# Reading a minibinder's interface with a putative TetR regulator

The surface this binder covers is mostly helical, with charged side chains lying among nonpolar ones. It belongs to a putative TetR family transcriptional regulator from Micrococcales. Every structure and outcome here is computed rather than measured.

Target sequence, possibly one domain of the protein: MQPDSPINAEAPLHDLTETQRAKRELIFRSVIHLVSERGVASVSVKDVAADSGVALGTIYRFFASKEHMFAAALVRWSEPLAGRVSPVVEDMSEHLIATVRRGTRAYQREKNLLAINVQSSASSDPYVSEVITEFRRSIRETFSISLKGVPTDDANKLTDLVMAIWQDLLTHWYAGRRSMTDGLALAESQIRWAVAGMQADQARRSETGGQ

Starting binder, 63 residues: SRRRRREDRRRLRELWRELRELPNDPENEERFLELFREYMEIEKRLGFLHSASPAALEEEDEE

Computed backbone of the complex, before any changes:
């Protein structure tokens, strides 16, 4: 069982004081800095406290565990990347591919942060799971920009498949089993197949009167 | 410009040190927030929320 619930576990971020918000931001920047420099396995919560100037006890009021803190920092790091690709209403494949390429390029520059992605995606810890669930929802929304007019169930299936393709790309590249060039080429081909498959399935349903 | 960005990056590193070293007590809270607001303003000007990130700094330097 995790220690006492963090301050933020049950309250929205807008309920934090300005000072609490500032300290939370410093924690995230320390996590990103230290993990980028040393790797996930070499950074403790005490290291983050020393680097950020935020007391260890204060950190644990925000986060239930190191893993929770790392997952939240990864999500914060990724936020400026969301919504950067202009919608291409008529070309789903190109928008999805461009979005994958942009996110992948960011991880290429921050391979040690990708370790957090891999670890957090596999975690059953409830605080980590909640962060990852909300993160995936945000990613789905970013991918959905070019899916106007697609029924919700189809759009969700497509974006979930694209996210699975992207995770496979990142994991194999991280593990050294596939080059970035080969991984991107494969992912792009798979995304084009996924879009074509969804469109073919939609056409079949329309021909039969929309079962 | 390249000169402006180099100056901003230097200031950002200085602010980080000041924020970390400032005593955590009520007498220093307003100063802490002043420094933090300057940090965020400079980070936003550099185009990345995490300018301490090596990738963000390298991307800007490549321009």
């Amino acid at each position: 069982m995790q220690p006492d619930s963090p301050i933020n576990a049950e309250a929205p971020l807008h309920d934090l004081t300005e000072t609490q918000r500032a300290k939370r931001e410093l924690i995230f920047r320390s996590v990103i800095h230290l993990v980028s420099e040393r790797g996930v396995a070499s950074v403790s919560v005490k290291d983050v406290a020393a680097d950020s100037g935020v007391a260890l006890g204060t950190i644990y009021r925000f986060f239930a565990s190191k893993e929770h803190m790392f997952a939240a920092a990864l999500v914060r790091w990724s936020e400026p990347l969301a919504g950067r690709v202009s919608p291409v209403v008529e070309d789903m494949s190109e928008h999805l591919i461009a979005t994958v390429r942009r996110g992948t390029r960011a991880y290429q520059r921050e391979k040690n942060l990708l370790a957090i992605n891999v670890q957090s995606s596999a975690s059953s810890d409830p605080y980590v799971s909640e962060v990852i669930t909300e993160f995936r929802r945000s990613i789905r929304e970013t991918f959905s920009i070019s899916l106007k007019g697609v029924p919700t169930d189809d759009a969700n299936k497509l974006t979930d498949l694209v996210m699975a393709i992207w995770q496979d790309l990142l994991t194999h590249w991280y593990a050294g089993r596939r080059s970035m060039t080969d991984g991107l080429a494969l992912a792009e081909s798979q995304i084009r197949w996924a879009v074509a498959g969804m469109q073919a399935d939609q056409a079949r349903r329309s021909e039969t009167g929309g079962q | 410009s390249r000169r402006r960005r180099r100056e901003d990056r230097r200031r950002l590193r200085e602010l980080w040190r000041e924020l970390r070293e400032l005593p955590n007590d009520p007498e220093n809270e307003e100063r802490f927030l002043e420094l933090f607001r300057e940090y965020m303003e400079i980070e936003k000007r550099l185009g990345f929320l995490h300018s301490a990130s090596p990738a963000a700094l390298e991307e800007e330097d490549e321009e």

Each step makes substitutions in the binder and is compared with the working design, the best so far.

## Step 1

Problem: Does K44A + F48E + L49G damage the modelled interface?

Solution: Yes, binding likely suffers. Binder loop residue L49 rests against target R76; glycine has no side chain to do so, and the pose shifts. Positions 44 and 48 make no lasting contact before or after. The lost packing is a plausible cause, though untested alone. The starting design stays.

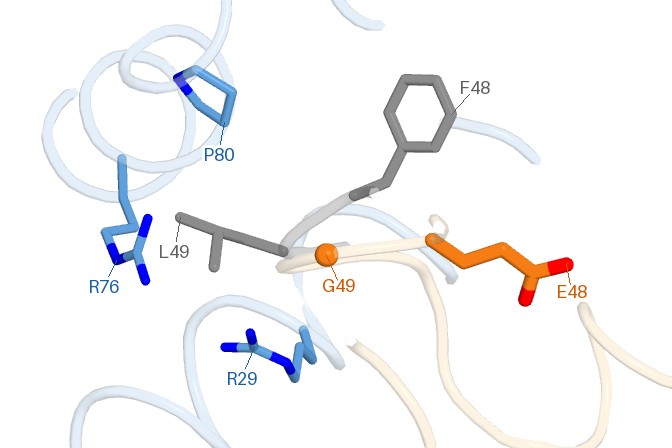
L49G and F48E near target R29, R76 and P80, with old side chains gray, new ones orange and target residues blue. The close-ups each come from a single predicted structure, whose polar contacts are dashed; the text goes by what most predictions agree on, which may be fewer bonds.

## Step 2

Problem: True or false: W16I + E29S + P54Q changes predicted binding very little.

Solution: False; predicted binding deteriorates, and the substitutions are dropped. In binder helix 1, W16 spans target L26, R29, S30, D51 and S52 and hydrogen-bonds to the D51 backbone. Isoleucine, smaller and lacking the ring NH, reaches only D51 and S52. Binder S29 loses glutamate's hydrogen bond to target T19, while position 54 stays clear. The shifted pose adds backbone hydrogen bonds at target A50 and W77, apparently without compensating.

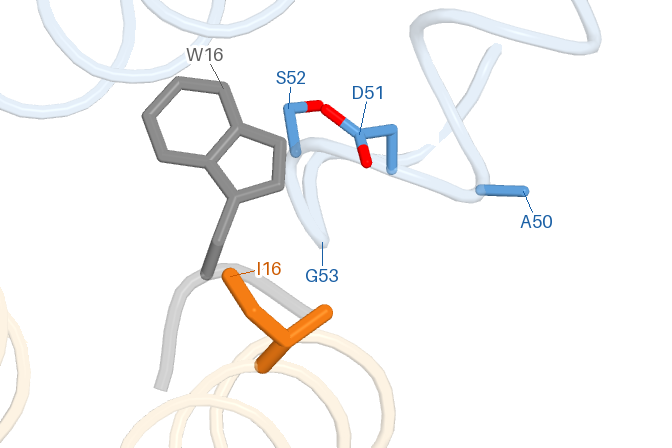
W16I beside target A50, D51, S52 and G53, with the old binder laid onto the new pose.

## Step 3

Problem: What is the expected affinity change for R20I + L33N + E43Y?

Solution: A large decrease, with no reliable pose predicted. In the working design, which stays, R20 lies against target D51, L33 against target E18, and E43 forms a salt bridge with target R29. The variant removes two complementary charges and makes a nonpolar contact polar, any of which could be responsible.

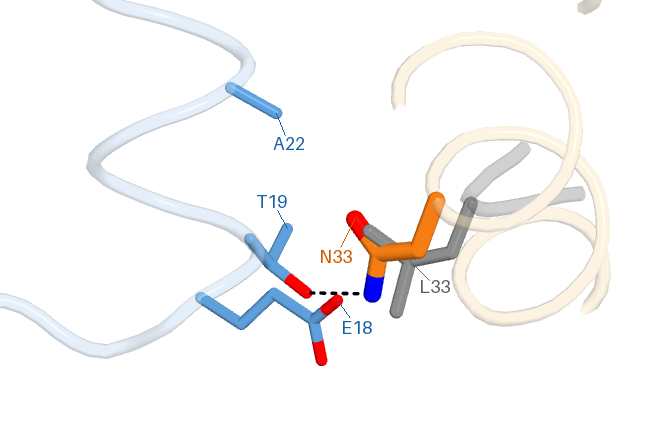
L33N near target E18, T19 and A22.

## Step 4

Problem: Is L33I + A55G + E62D likely to harm the interface?

Solution: Yes, predicted binding suffers badly, and no convincing complex emerges. Of these binder residues, only L33, in helix 2, contacts the target, at E18. Isoleucine is equally nonpolar but branches nearer the backbone, so shape may matter here. Glycine could also loosen helix 3. None is kept.

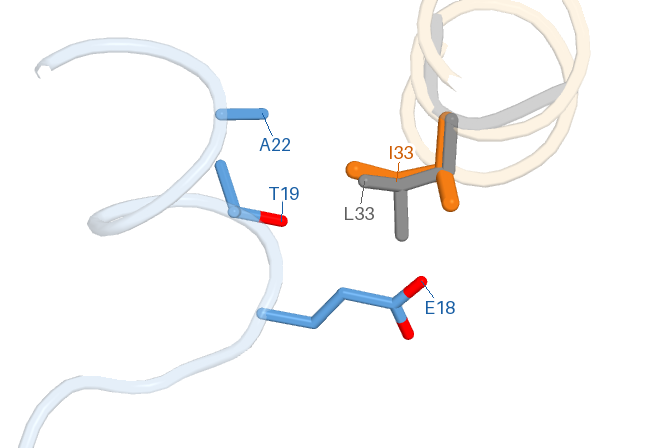
L33I laid onto the earlier pose, near target E18, T19 and A22.

## Step 5

Problem: True or false: N24M + L49E + P54N leaves predicted binding nearly unchanged.

Solution: False; predicted binding falls sharply and the pose becomes uncertain. Methionine cannot replicate binder N24's hydrogen bond to target K23, and glutamate puts a charge where L49 meets target R76. Binder P54 has no steady partner. The causes cannot be separated, and the starting design remains.

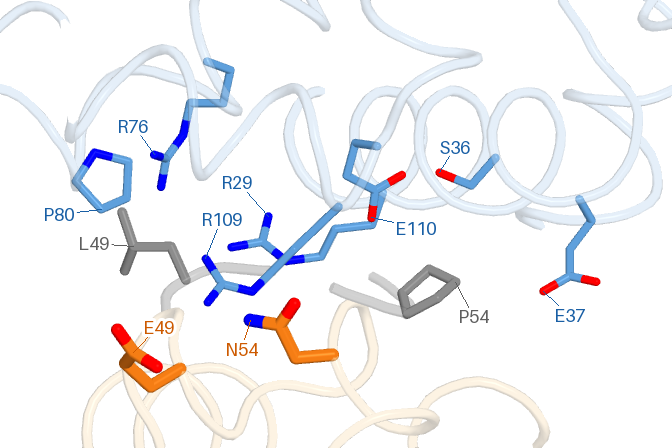
L49E and P54N laid onto the earlier pose, near target residues including R29, R76, P80 and E110.

## Step 6

Problem: How is affinity expected to change with E7R + F32Y + H50M?

Solution: It is predicted to increase. Binder H50 touches target R29 and I32; in the shifted pose, M50 also reaches F28, R76 and W77. Flexible, nonpolar methionine plausibly suits these rings and arginine stems. Binder Y32 keeps target K23 and L26 but gives up T19 and A22, and position 7 remains out of contact. No single substitution can claim the gain, and all three enter the working design.

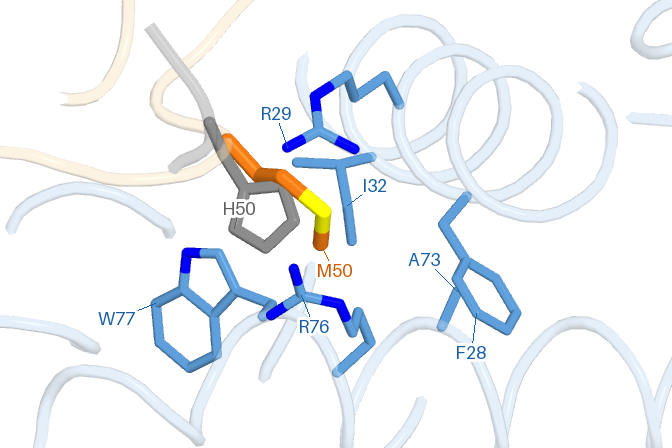
H50M among target F28, R29, I32, A73, R76 and W77.

## Step 7

Problem: Would E21D damage the modelled interface?

Solution: No, it likely benefits binding. This substitution shortens an acidic side chain in binder helix 1. Neither version engages the target, so the contacts do not explain the gain. D21 is carried forward.

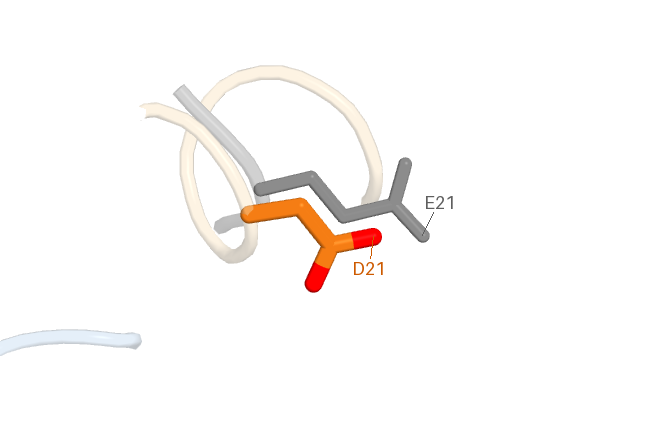
E21D, with no target residue close enough to draw.

## Step 8

Problem: True or false: M50G makes little difference to predicted binding.

Solution: False; predicted binding weakens. Glycine gives up methionine's packing against target F28, R29, R76 and W77. Binder W16 picks up target S52 and binder L49 picks up target P80, but these do not make up the loss. This lone substitution shows that the methionine contributes in the model, and M50 stays.

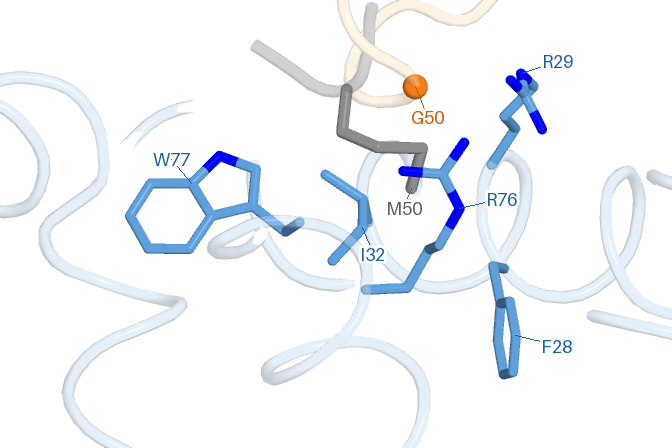
M50G beside target F28, R29, I32, R76 and W77.

## Step 9

Problem: What affinity change is expected from K44E + F48I + A52I?

Solution: None to speak of. In the binder's loop, the larger I52 reaches target W77 and E110, which alanine does not, and the pose shifts. Positions 44 and 48 still have no steady partner. Added contact need not mean better predicted binding, and the working design is unchanged.

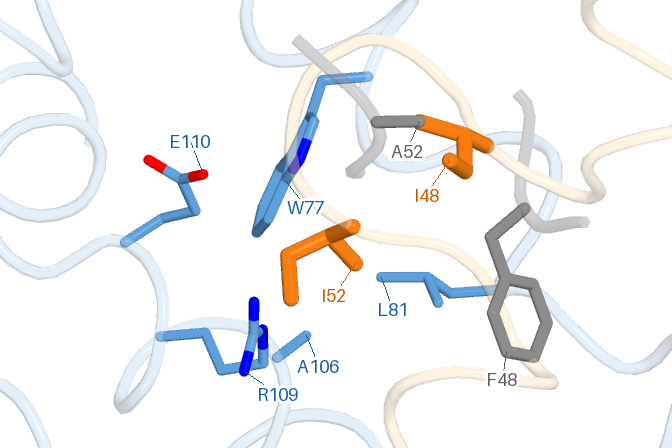
A52I and F48I near target W77, L81, A106, R109 and E110, with the old binder laid onto the new pose.

## Step 10

Problem: Does N28H + E41A + A55D hurt the predicted interface?

Solution: No, binding likely holds. Binder positions 28 and 41, in helix 2, make no lasting target contact in either form. A55 only grazes target H33, so losing that touch with aspartate probably costs little. With no clear gain, the set is not adopted.

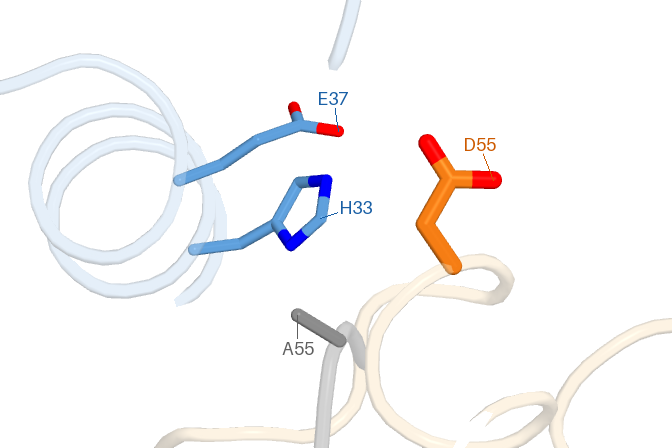
A55D near target H33 and E37.

## Step 11

Problem: True or false: L33K barely alters predicted binding.

Solution: False; predicted binding deteriorates greatly, leaving no dependable pose. Binder L33 now sits against target E18 and T19. Lysine might seem a good partner for E18, yet this substitution alone undoes the modelled complex. Together with the asparagine and isoleucine variants, this suggests that the site needs leucine's shape as well as its nonpolar character. L33 stays.

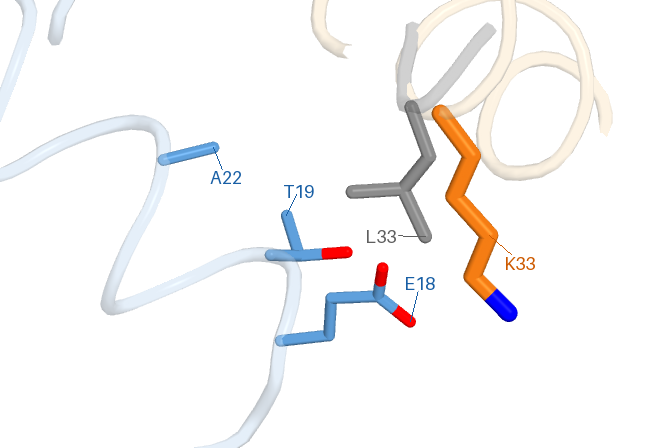
L33K laid onto the earlier pose, near target E18, T19 and A22.

## Step 12

Problem: What is the expected effect of E29Y + F36Y + F48L on affinity?

Solution: A large decrease, with the binder no longer reliably placed. Binder E29 hydrogen-bonds to target T19, and F36 lies against target A22, E25 and L26. Tyrosine may be too bulky at 29, or its hydroxyl may be unwelcome at 36. Binder F48 has no steady contact to lose. The variant is set aside.

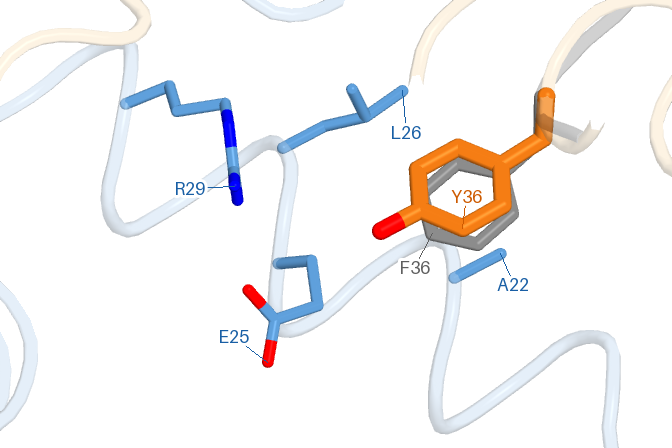
F36Y laid onto the earlier pose, near target A22, E25, L26 and R29.

## Step 13

Problem: Is L19I + Y32F + R37H predicted to damage the interface?

Solution: Yes, binding likely suffers severely, and no trustworthy pose remains. Binder L19 meets target L26, Y32 meets target K23, and R37 forms a salt bridge with target E18. The starting design accommodates F32, so suspicion falls more on the reshaped position 19 or on histidine, which is shorter than arginine and mostly uncharged. None is retained.

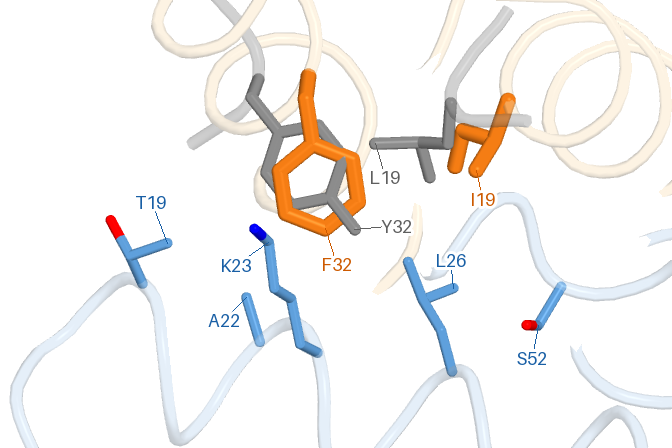
Y32F and L19I near target T19, A22, K23, L26 and S52.

## Step 14

Problem: True or false: E41A + K44E + L49P has little effect on predicted binding.

Solution: False; predicted binding improves, and this becomes the working design. None of these positions has a steady target contact before or after, L49 having already left target R76. Binder M50, however, gains packing against target I32 and a backbone hydrogen bond with target H33, while binder W16 leaves target S30. Proline may stiffen the loop and so position M50. E41A and K44E each appear in earlier neutral sets, but proline is never tested alone.

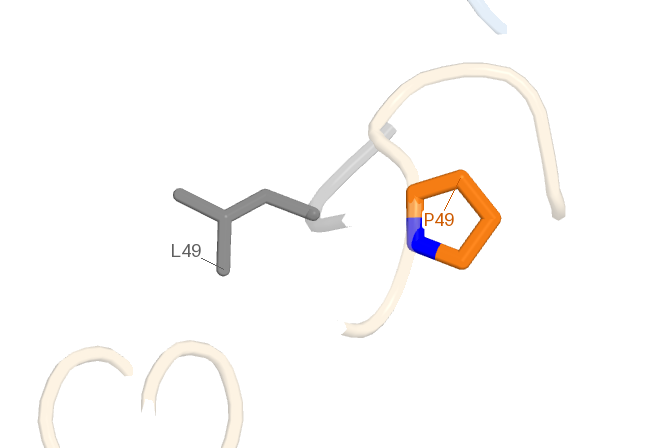
L49P, with the old binder laid onto the new pose and no target residue close enough to draw.

## Step 15

Problem: What change in affinity is predicted for R3E + A41E + A52T?

Solution: A large decrease. Binder positions 3 and 41 stay clear of the target, and T52, like alanine, only brushes target H33. Binder W16 loses its packing against H33 and M50 loses its backbone bond there, while M40 gains target E25. The added negative charge might contribute, but the contacts poorly explain so large a fall. The working design stands.

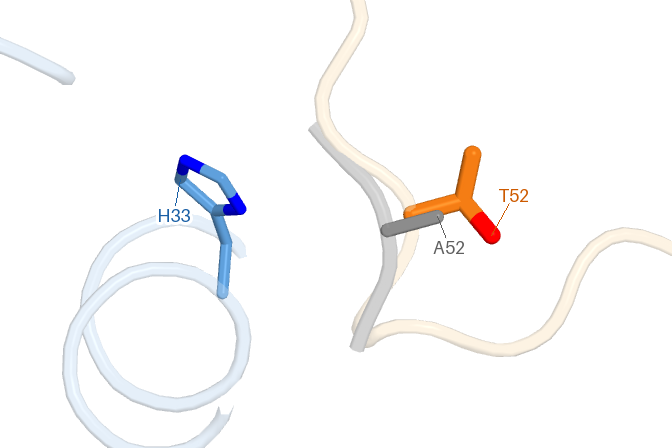
A52T beside target H33.

## Step 16

Problem: Would Y32F + M50D + A52V harm the modelled interface?

Solution: Yes, binding likely suffers. Short, charged D50 abandons target F28, R29, I32, R76 and W77, loses the H33 backbone bond and merely skims target E110. Binder F32 adds packing with target T19 and L26, while V52 loses its light touch on H33. Given M50G, the missing methionine is the likeliest cause. The set is not kept.

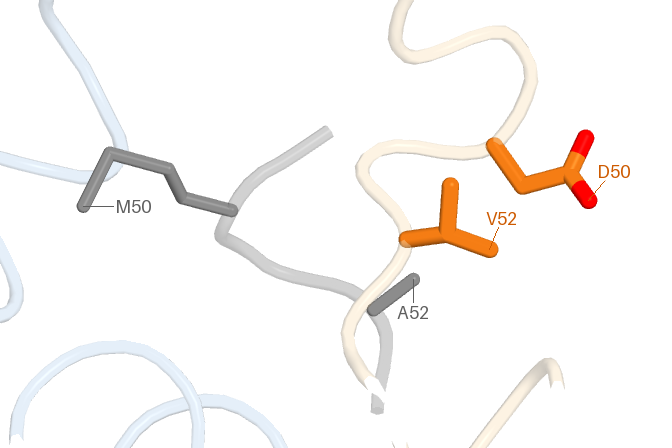
M50D and A52V, with the old binder laid onto the new pose and no target residue close enough to draw.

## What this target wants

The best design comes from step 14 and carries E7R + E21D + F32Y + E41A + K44E + L49P + H50M. Its interface is modelled confidently, and its predicted binding is far better than at the start.

Final binder: SRRRRRRDRRRLRELWRELRDLPNDPENEERYLELFREYMAIEERLGFPMSASPAALEEEDEE

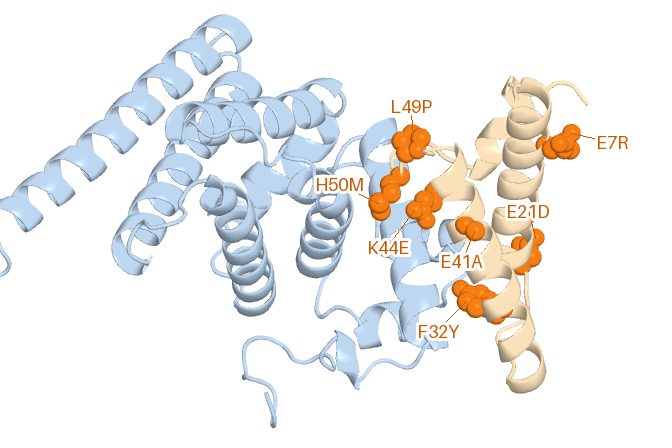
The final complex, with the target pale blue, the binder pale orange and side chains that differ from the start as orange spheres.

The predictions favor leucine at binder position 33, against target E18 and T19, and methionine at 50, against target F28, R29, I32, R76 and W77. Both preferences are supported by single substitutions, as is the unexplained benefit of D21.

With less direct evidence, they favor aromatic binder residues along the target helix: W16 over L26, R29 and H33, Y32 over A22 and K23, and F36 over A22, E25 and L26. Binder L19 adds nonpolar packing on L26. Around these, the models retain binder R37 and E43 in salt bridges with target E18 and R29, binder E29 and N24 in hydrogen bonds with target T19 and K23, and binder R20 beside target D51.

The predictions argue against replacing L33, even with a similar side chain, shrinking W16, or putting glycine or aspartate at 50. Positions outside the interface also deserve care, since they can move predicted binding in either direction.